User: The target is the ATP-dependent Lon protease from Methylobacterium, possibly just one domain: MNQLRLNVDLCDLAPTFRLWRHDIVHEADTAVALAAIAGGCEPSPETLARAPVLQAWRQTTNWFRQTVLAGIVSEHPTLADGLIRTSALRAIAIDLAWARTSTRFYRLGEPDILDAGAR

The starting binder is a nanobody, numbered sequentially along its chain: QVQLVESGGGLVQPGGSLRLSCAASGFTFGNTAFGWYRQAPGKQRELVARFVSPDRTNYADSVKGRFTISGDNAKNTVYLQMNSLKPEDTAVYYCNAIDRYYEFPEREGGYWGQGTQVTVSS

The predicted pose of the binder on its target:
Amino acid sequence: MNQLRLNVDLCDLAPTFRLWRHDIVHEADTAVALAAIAGGCEPSPETLARAPVLQAWRQTTNWFRQTVLAGIVSEHPTLADGLIRTSALRAIAIDLAWARTSTRFYRLGEPDILDAGAR
Amino acid sequence: QVQLVESGGGLVQPGGSLRLSCAASGFTFGNTAFGWYRQAPGKQRELVARFVSPDRTNYADSVKGRFTISGDNAKNTVYLQMNSLKPEDTAVYYCNAIDRYYEFPEREGGYWGQGTQVTVSS
């Protein structure tokens, strides 16, 4: 029951598709989130309450030359608290309250003091 | 469900060549950055080369011009061609993989193979 699903009901059928590849699941979820953001919708309070928190964050670059966030995470569903790198940064709130990466939303705390001007 | 298996290590004389292979089952090459790392006795593990695509590779300064990383998507294999080998290239060589959706502790990034020994001795 706890598997992620993408249900498609385009006609008289209601097929249930199981996405069992990690990257496909994240691509589909991110496409939906970015479409909503592009339409002017902020993530709901419920969505953000479930998101991990990233403190003392800064921008950096991954192996794919994409901008990512580095910071001290808490409340992450699979990672222990501590210093992490995220997947690619895809959207960030103007007030810096949250970010969306290729994987999930994060609630943002204060940026790293040494990186305060990197906005 | 994912697996990295290195092969191709061995004993070689200085100036010689070896080709390391990393069989990378369960990875999608367009979404994965592969790397070769090495660890010499008494030293920390260091990055040797990275492969994202044929146009996006990086090398440690100590191996530039001598080593070439490449990928064969059809065989799910990443290669490290090592030419003009020197005794200081002696190390255990590890294959590493991180997909673009991976979030990781800063110090531990990605999936690792078990390593293959390369020994360059005169």

Where does it sit?

Expert: Its CDR3 runs along target residues L83 to T86 and reaches H76, R104 and Y106, as well as helix residues D23 and E27. CDR1, CDR2 and the framework gather around the target's W63 and F64. All structures and binding changes here are computed predictions, not laboratory measurements.

User: What do E to D at position 103 and P to F at position 105, both in CDR3, do?

Expert: They are predicted to boost binding, giving a new running best. D103 keeps the hydrogen bonds to target H76 and Y106 and the salt bridge to R104, and adds a bond to the S87 backbone. F105 rests against target L79, A80 and I84, a hydrophobic patch that proline hardly reached. Either mutation could account for the gain, which comes despite losses elsewhere, including binder T28's bond to target R21.

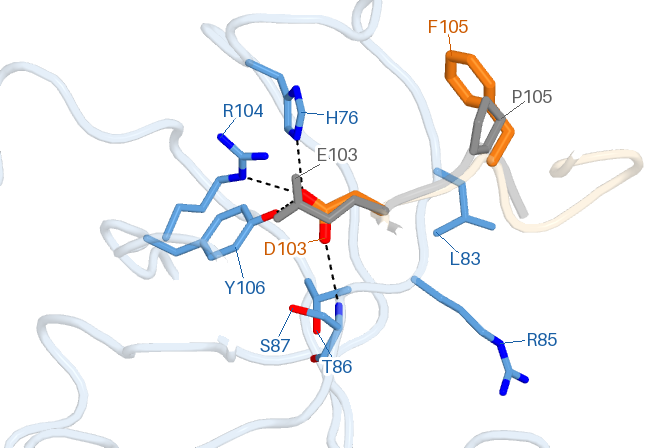
E to D at position 103 and P to F at position 105 near target H76, R85 and R104, with old side chains gray, new ones orange and target residues blue. In every panel, a dashed line is a polar contact in that particular model; the discussion ignores those that don't recur across predictions.

User: Next, V to A at position 52 in CDR2 and R to G at position 100 in CDR3?

Expert: The modelled interaction gets much weaker, with no reliable placement for the binder. Both original residues lie against target F64, so shrinking them probably strips away its cover.

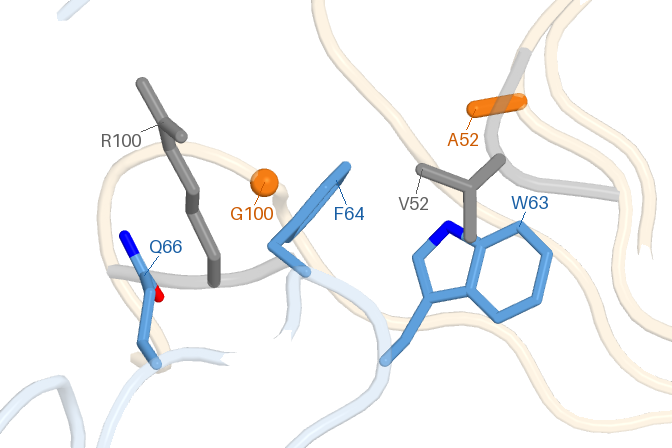
V to A at position 52 and R to G at position 100, by target W63 and F64.

User: How about D to S at position 103 with F to S at position 104?

Expert: This step is expected to hurt badly, and the binding mode becomes uncertain. Serine lacks the charge D103 offers target R104 and the ring F104 lays against target R85. Either loss may matter.

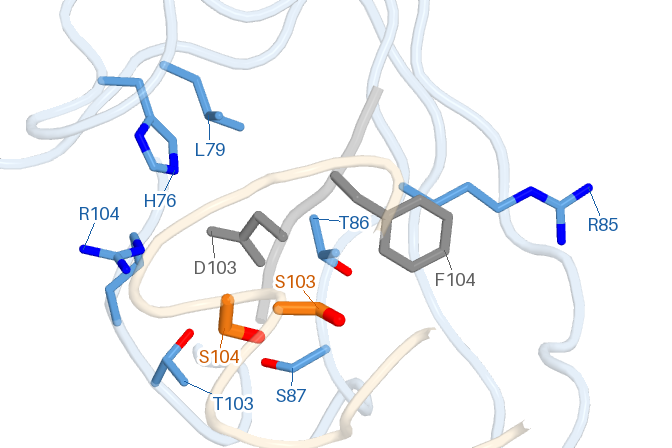
D to S at position 103 and F to S at position 104, overlaid on the earlier pose near target R85 and R104.

User: And A to V at position 33 in CDR1, with Y to I at position 101 in CDR3?

Expert: The pair is predicted to be strongly deleterious, leaving no trustworthy pose. Valine may crowd target W63 and F64, where alanine fits, while isoleucine cannot reproduce tyrosine's hydrogen bond to target E27.

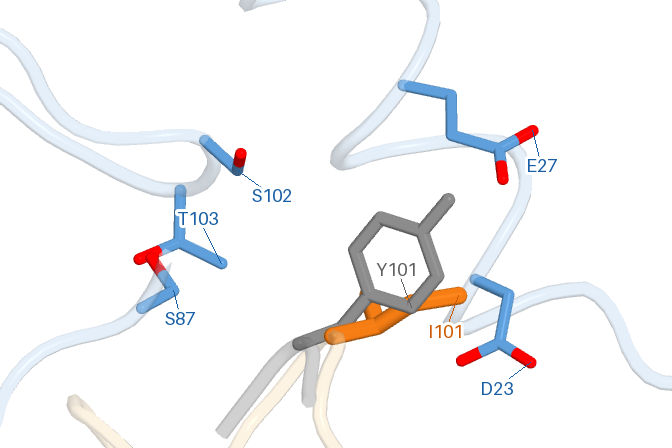
Y to I at position 101, overlaid on the earlier pose near target D23 and E27.

User: What about T to W at position 32 in CDR1?

Expert: It is predicted to diminish binding sharply, and the binder has no dependable placement. Threonine only grazes target F64, so the contacts explain little. Tryptophan may be too bulky for the loop.

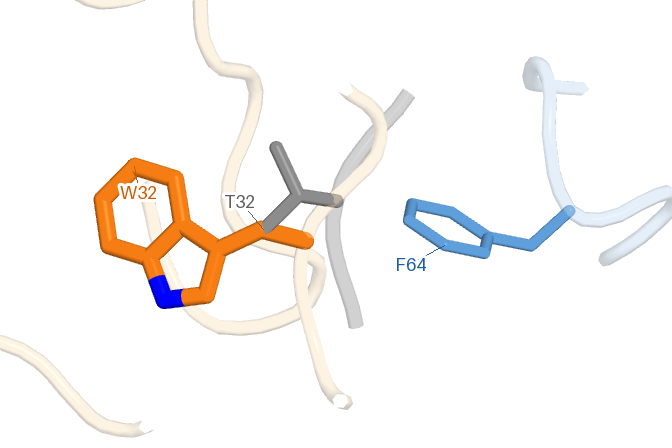
T to W at position 32, by target F64.

User: Now I to E at position 98 and F to W at position 104, both in CDR3?

Expert: The modelled interaction gets stronger, and both mutations join the running best. I98 only brushed target W63 and F64, whereas E98 forms a salt bridge with target R85. W104 keeps the backbone hydrogen bond to R85, though with less side-chain contact. The new charge pair is a plausible cause, but neither mutation is tested alone.

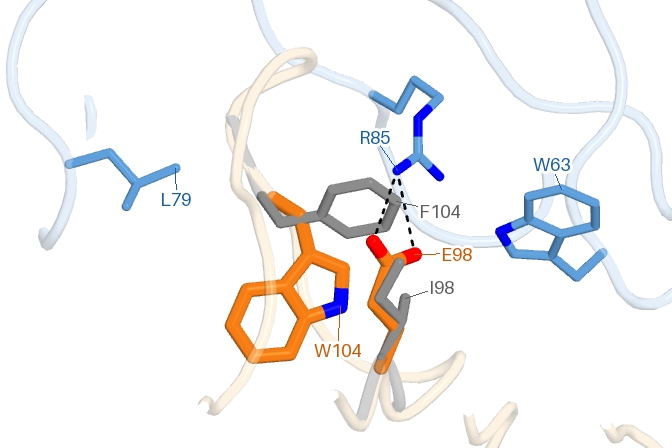
I to E at position 98 and F to W at position 104, near target W63 and R85.

User: What happens with D to F at position 103?

Expert: A large drop in binding is predicted, with no credible pose. Phenylalanine can supply neither aspartate's hydrogen bonds nor its charge, suggesting that the polar pocket at target H76, R104 and Y106 needs them.

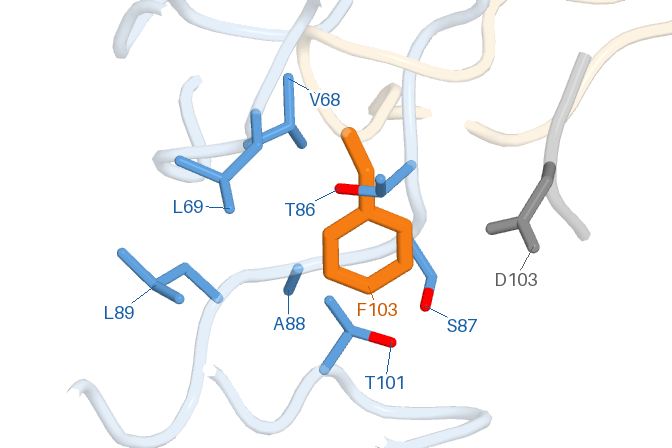
D to F at position 103, overlaid on the earlier pose near target T86 and S87.

User: And Y to Q at position 102 in CDR3?

Expert: This is expected to help, and it is carried forward. Tyrosine leaned on target H22, while glutamine only skims target R85, T86 and S87. The contacts do not explain the gain.

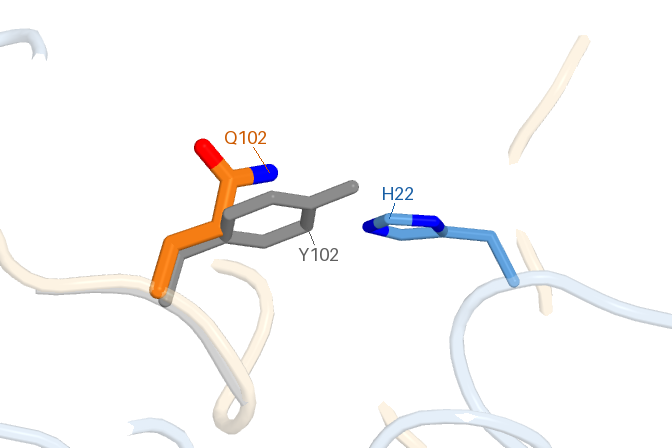
Y to Q at position 102, by target H22.

User: What of G to F at position 30 and N to L at position 31, in CDR1?

Expert: The modelled interaction gets weaker. N31's hydrogen bond to target D23 disappears, and both new side chains make only glancing contact with target F64, apparently offering little in return.

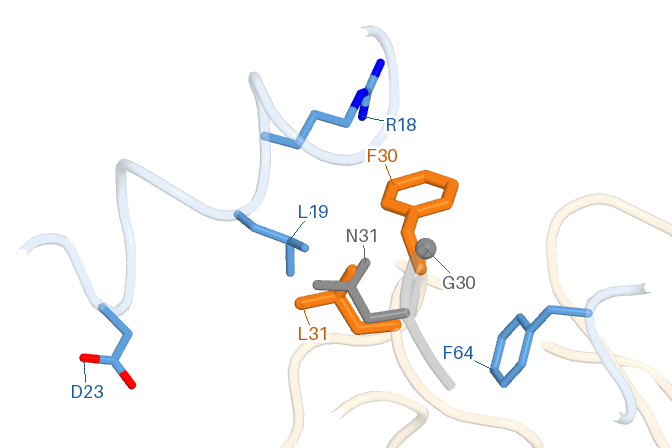
G to F at position 30 and N to L at position 31, near target D23 and F64.

User: Then R to S at position 56 in CDR2, with Y to M at position 101?

Expert: The step is predicted to be neutral, so the running best stands. Serine gives up a bond to the target's W63 backbone but removes a positive charge beside target R65. Methionine still touches target S102 but loses D23 and E27. Elsewhere, binder N58 meets target W63 and binder N31 loses its bond to D23. Gains and losses may cancel.

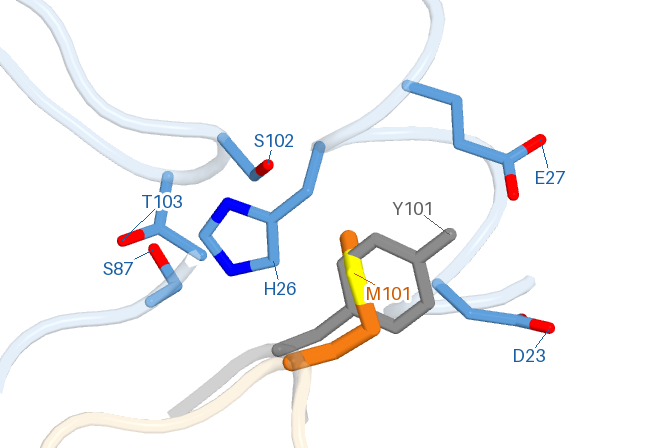
Y to M at position 101, near target D23, E27 and S102.

User: How do Y to N at position 101 and D to W at position 103 fare?

Expert: They are expected to hurt severely, and no convincing complex emerges. Asparagine may be too short to reach target E27, and tryptophan puts an uncharged ring where aspartate paired with target R104.

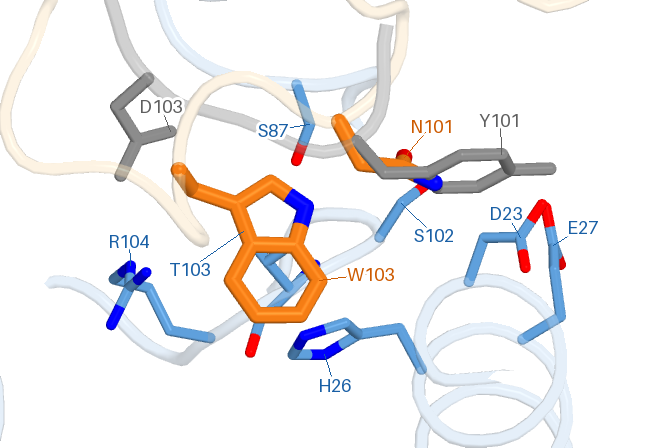
Y to N at position 101 and D to W at position 103, overlaid on the earlier pose near target E27 and R104.

User: And G to L at position 30 with D to H at position 103?

Expert: Predicted binding falls steeply, and the pose is unresolved. Histidine is polar but lacks the negative charge that suits target R104. Leucine, replacing a glycine at the fringe of target F64, may contribute too.

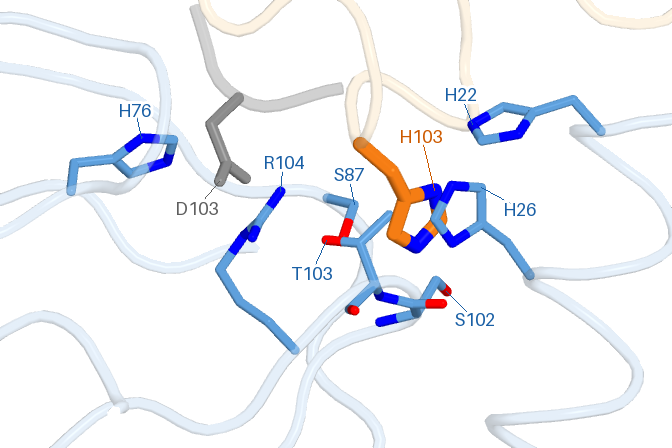
D to H at position 103, overlaid on the earlier pose near target H76 and R104.

User: What does V to F at position 52 do?

Expert: The modelled interaction gets far weaker. Valine nestles against target W63 and F64, while phenylalanine holds no consistent contact. Binder L47 also loses target W63, and binder Y101 loses target S102, though binder E106 gains target I84. The ring probably does not fit.

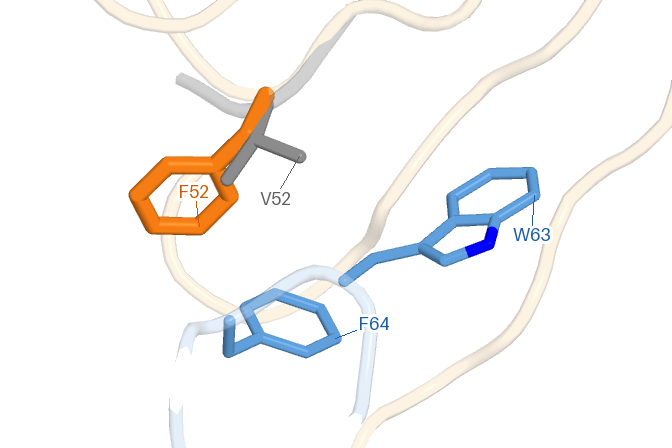
V to F at position 52, by target W63 and F64.

User: Next, G to E at position 30 and A to P at position 33?

Expert: These are predicted to be highly deleterious, with no reliable pose. Proline could distort the backbone where A33 meets target W63 and F64, or the loop may need glycine's flexibility.

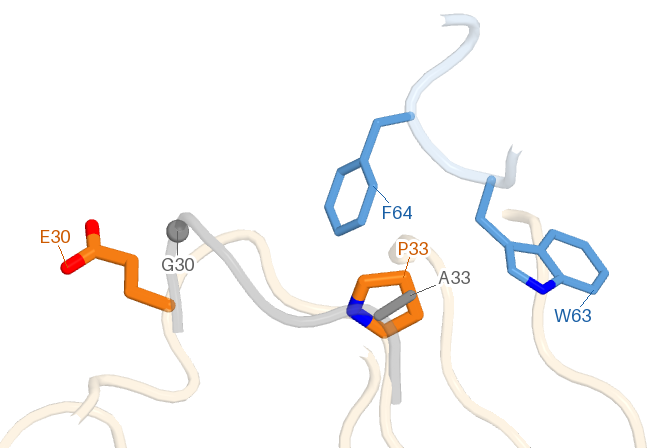
G to E at position 30 and A to P at position 33, by target W63 and F64.

User: What about W to D at position 104?

Expert: It is predicted to diminish binding greatly, although the backbone bond to target R85 survives. The contacts leave this unexplained. Perhaps the ring supports the loop, or aspartate is unwelcome beside the binder's acidic D103 and E106.

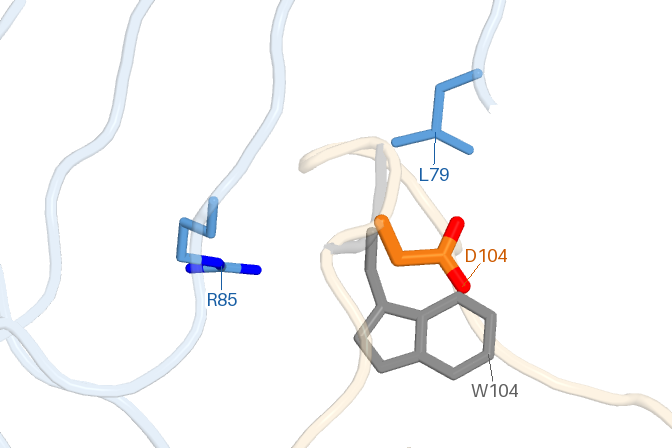
W to D at position 104, near target L79 and R85.

User: And T to Q at position 28 in CDR1?

Expert: Little change in binding is expected, and the mutation is not kept. Threonine grazes target D23, while glutamine lies against target R21, seemingly too peripheral a contact to matter.

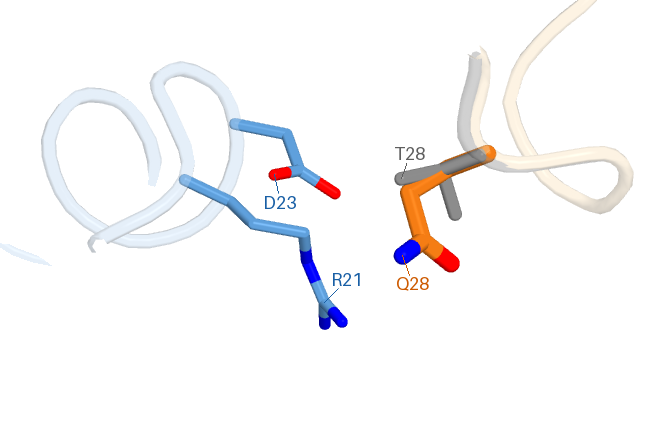
T to Q at position 28, near target R21 and D23.

User: How about G to R at position 30 with W to G at position 104?

Expert: This step is expected to hurt. R30 reaches target W20 and G104 keeps the backbone bond to target R85, but binder E106 loses its salt bridge to R85. Glycine may loosen CDR3, though the two mutations cannot be separated.

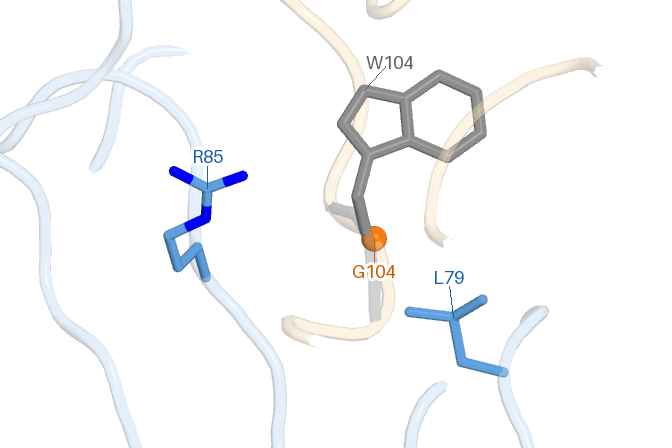
W to G at position 104, near target L79 and R85.

User: Which design comes out best overall?

Expert: The one carrying E98, Q102, D103, W104 and F105, with a confidently modelled interface and far stronger predicted binding than the start: QVQLVESGGGLVQPGGSLRLSCAASGFTFGNTAFGWYRQAPGKQRELVARFVSPDRTNYADSVKGRFTISGDNAKNTVYLQMNSLKPEDTAVYYCNAEDRYQDWFEREGGYWGQGTQVTVSS

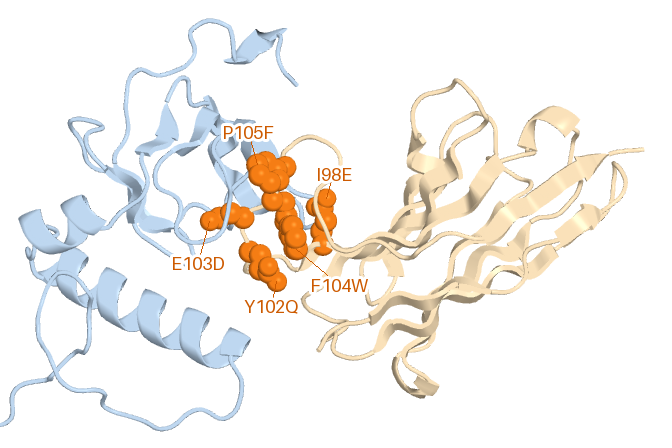
The final complex, with the target pale blue, the binder pale orange and side chains that differ from the start as orange spheres.

User: So what does this target want from a binder?

Expert: The predictions favor a CDR3 that pairs its backbone with target L83 and R85 through positions 106 and 104. They favor a short acidic side chain at 103 for target H76, R104 and Y106, and glutamates at 98 and 106 for target R85. An aromatic ring suits 104, phenylalanine at 105 covers the hydrophobic patch at target L79, A80 and I84, and glutamine is preferred to tyrosine at 102.

Around target W63 and F64, they favor keeping the binder's compact A33 and V52, with R100 alongside. Binder N31 and Y101 bond to the target's acidic helix, although one variant loses both bonds at no net predicted cost.

The clearest things to avoid are bulky rings at binder positions 32, 52 and 103, and aspartate at 104. Every variant replacing the binder's G30 also fares worse, but always with a second mutation, so keeping that glycine is only a precaution.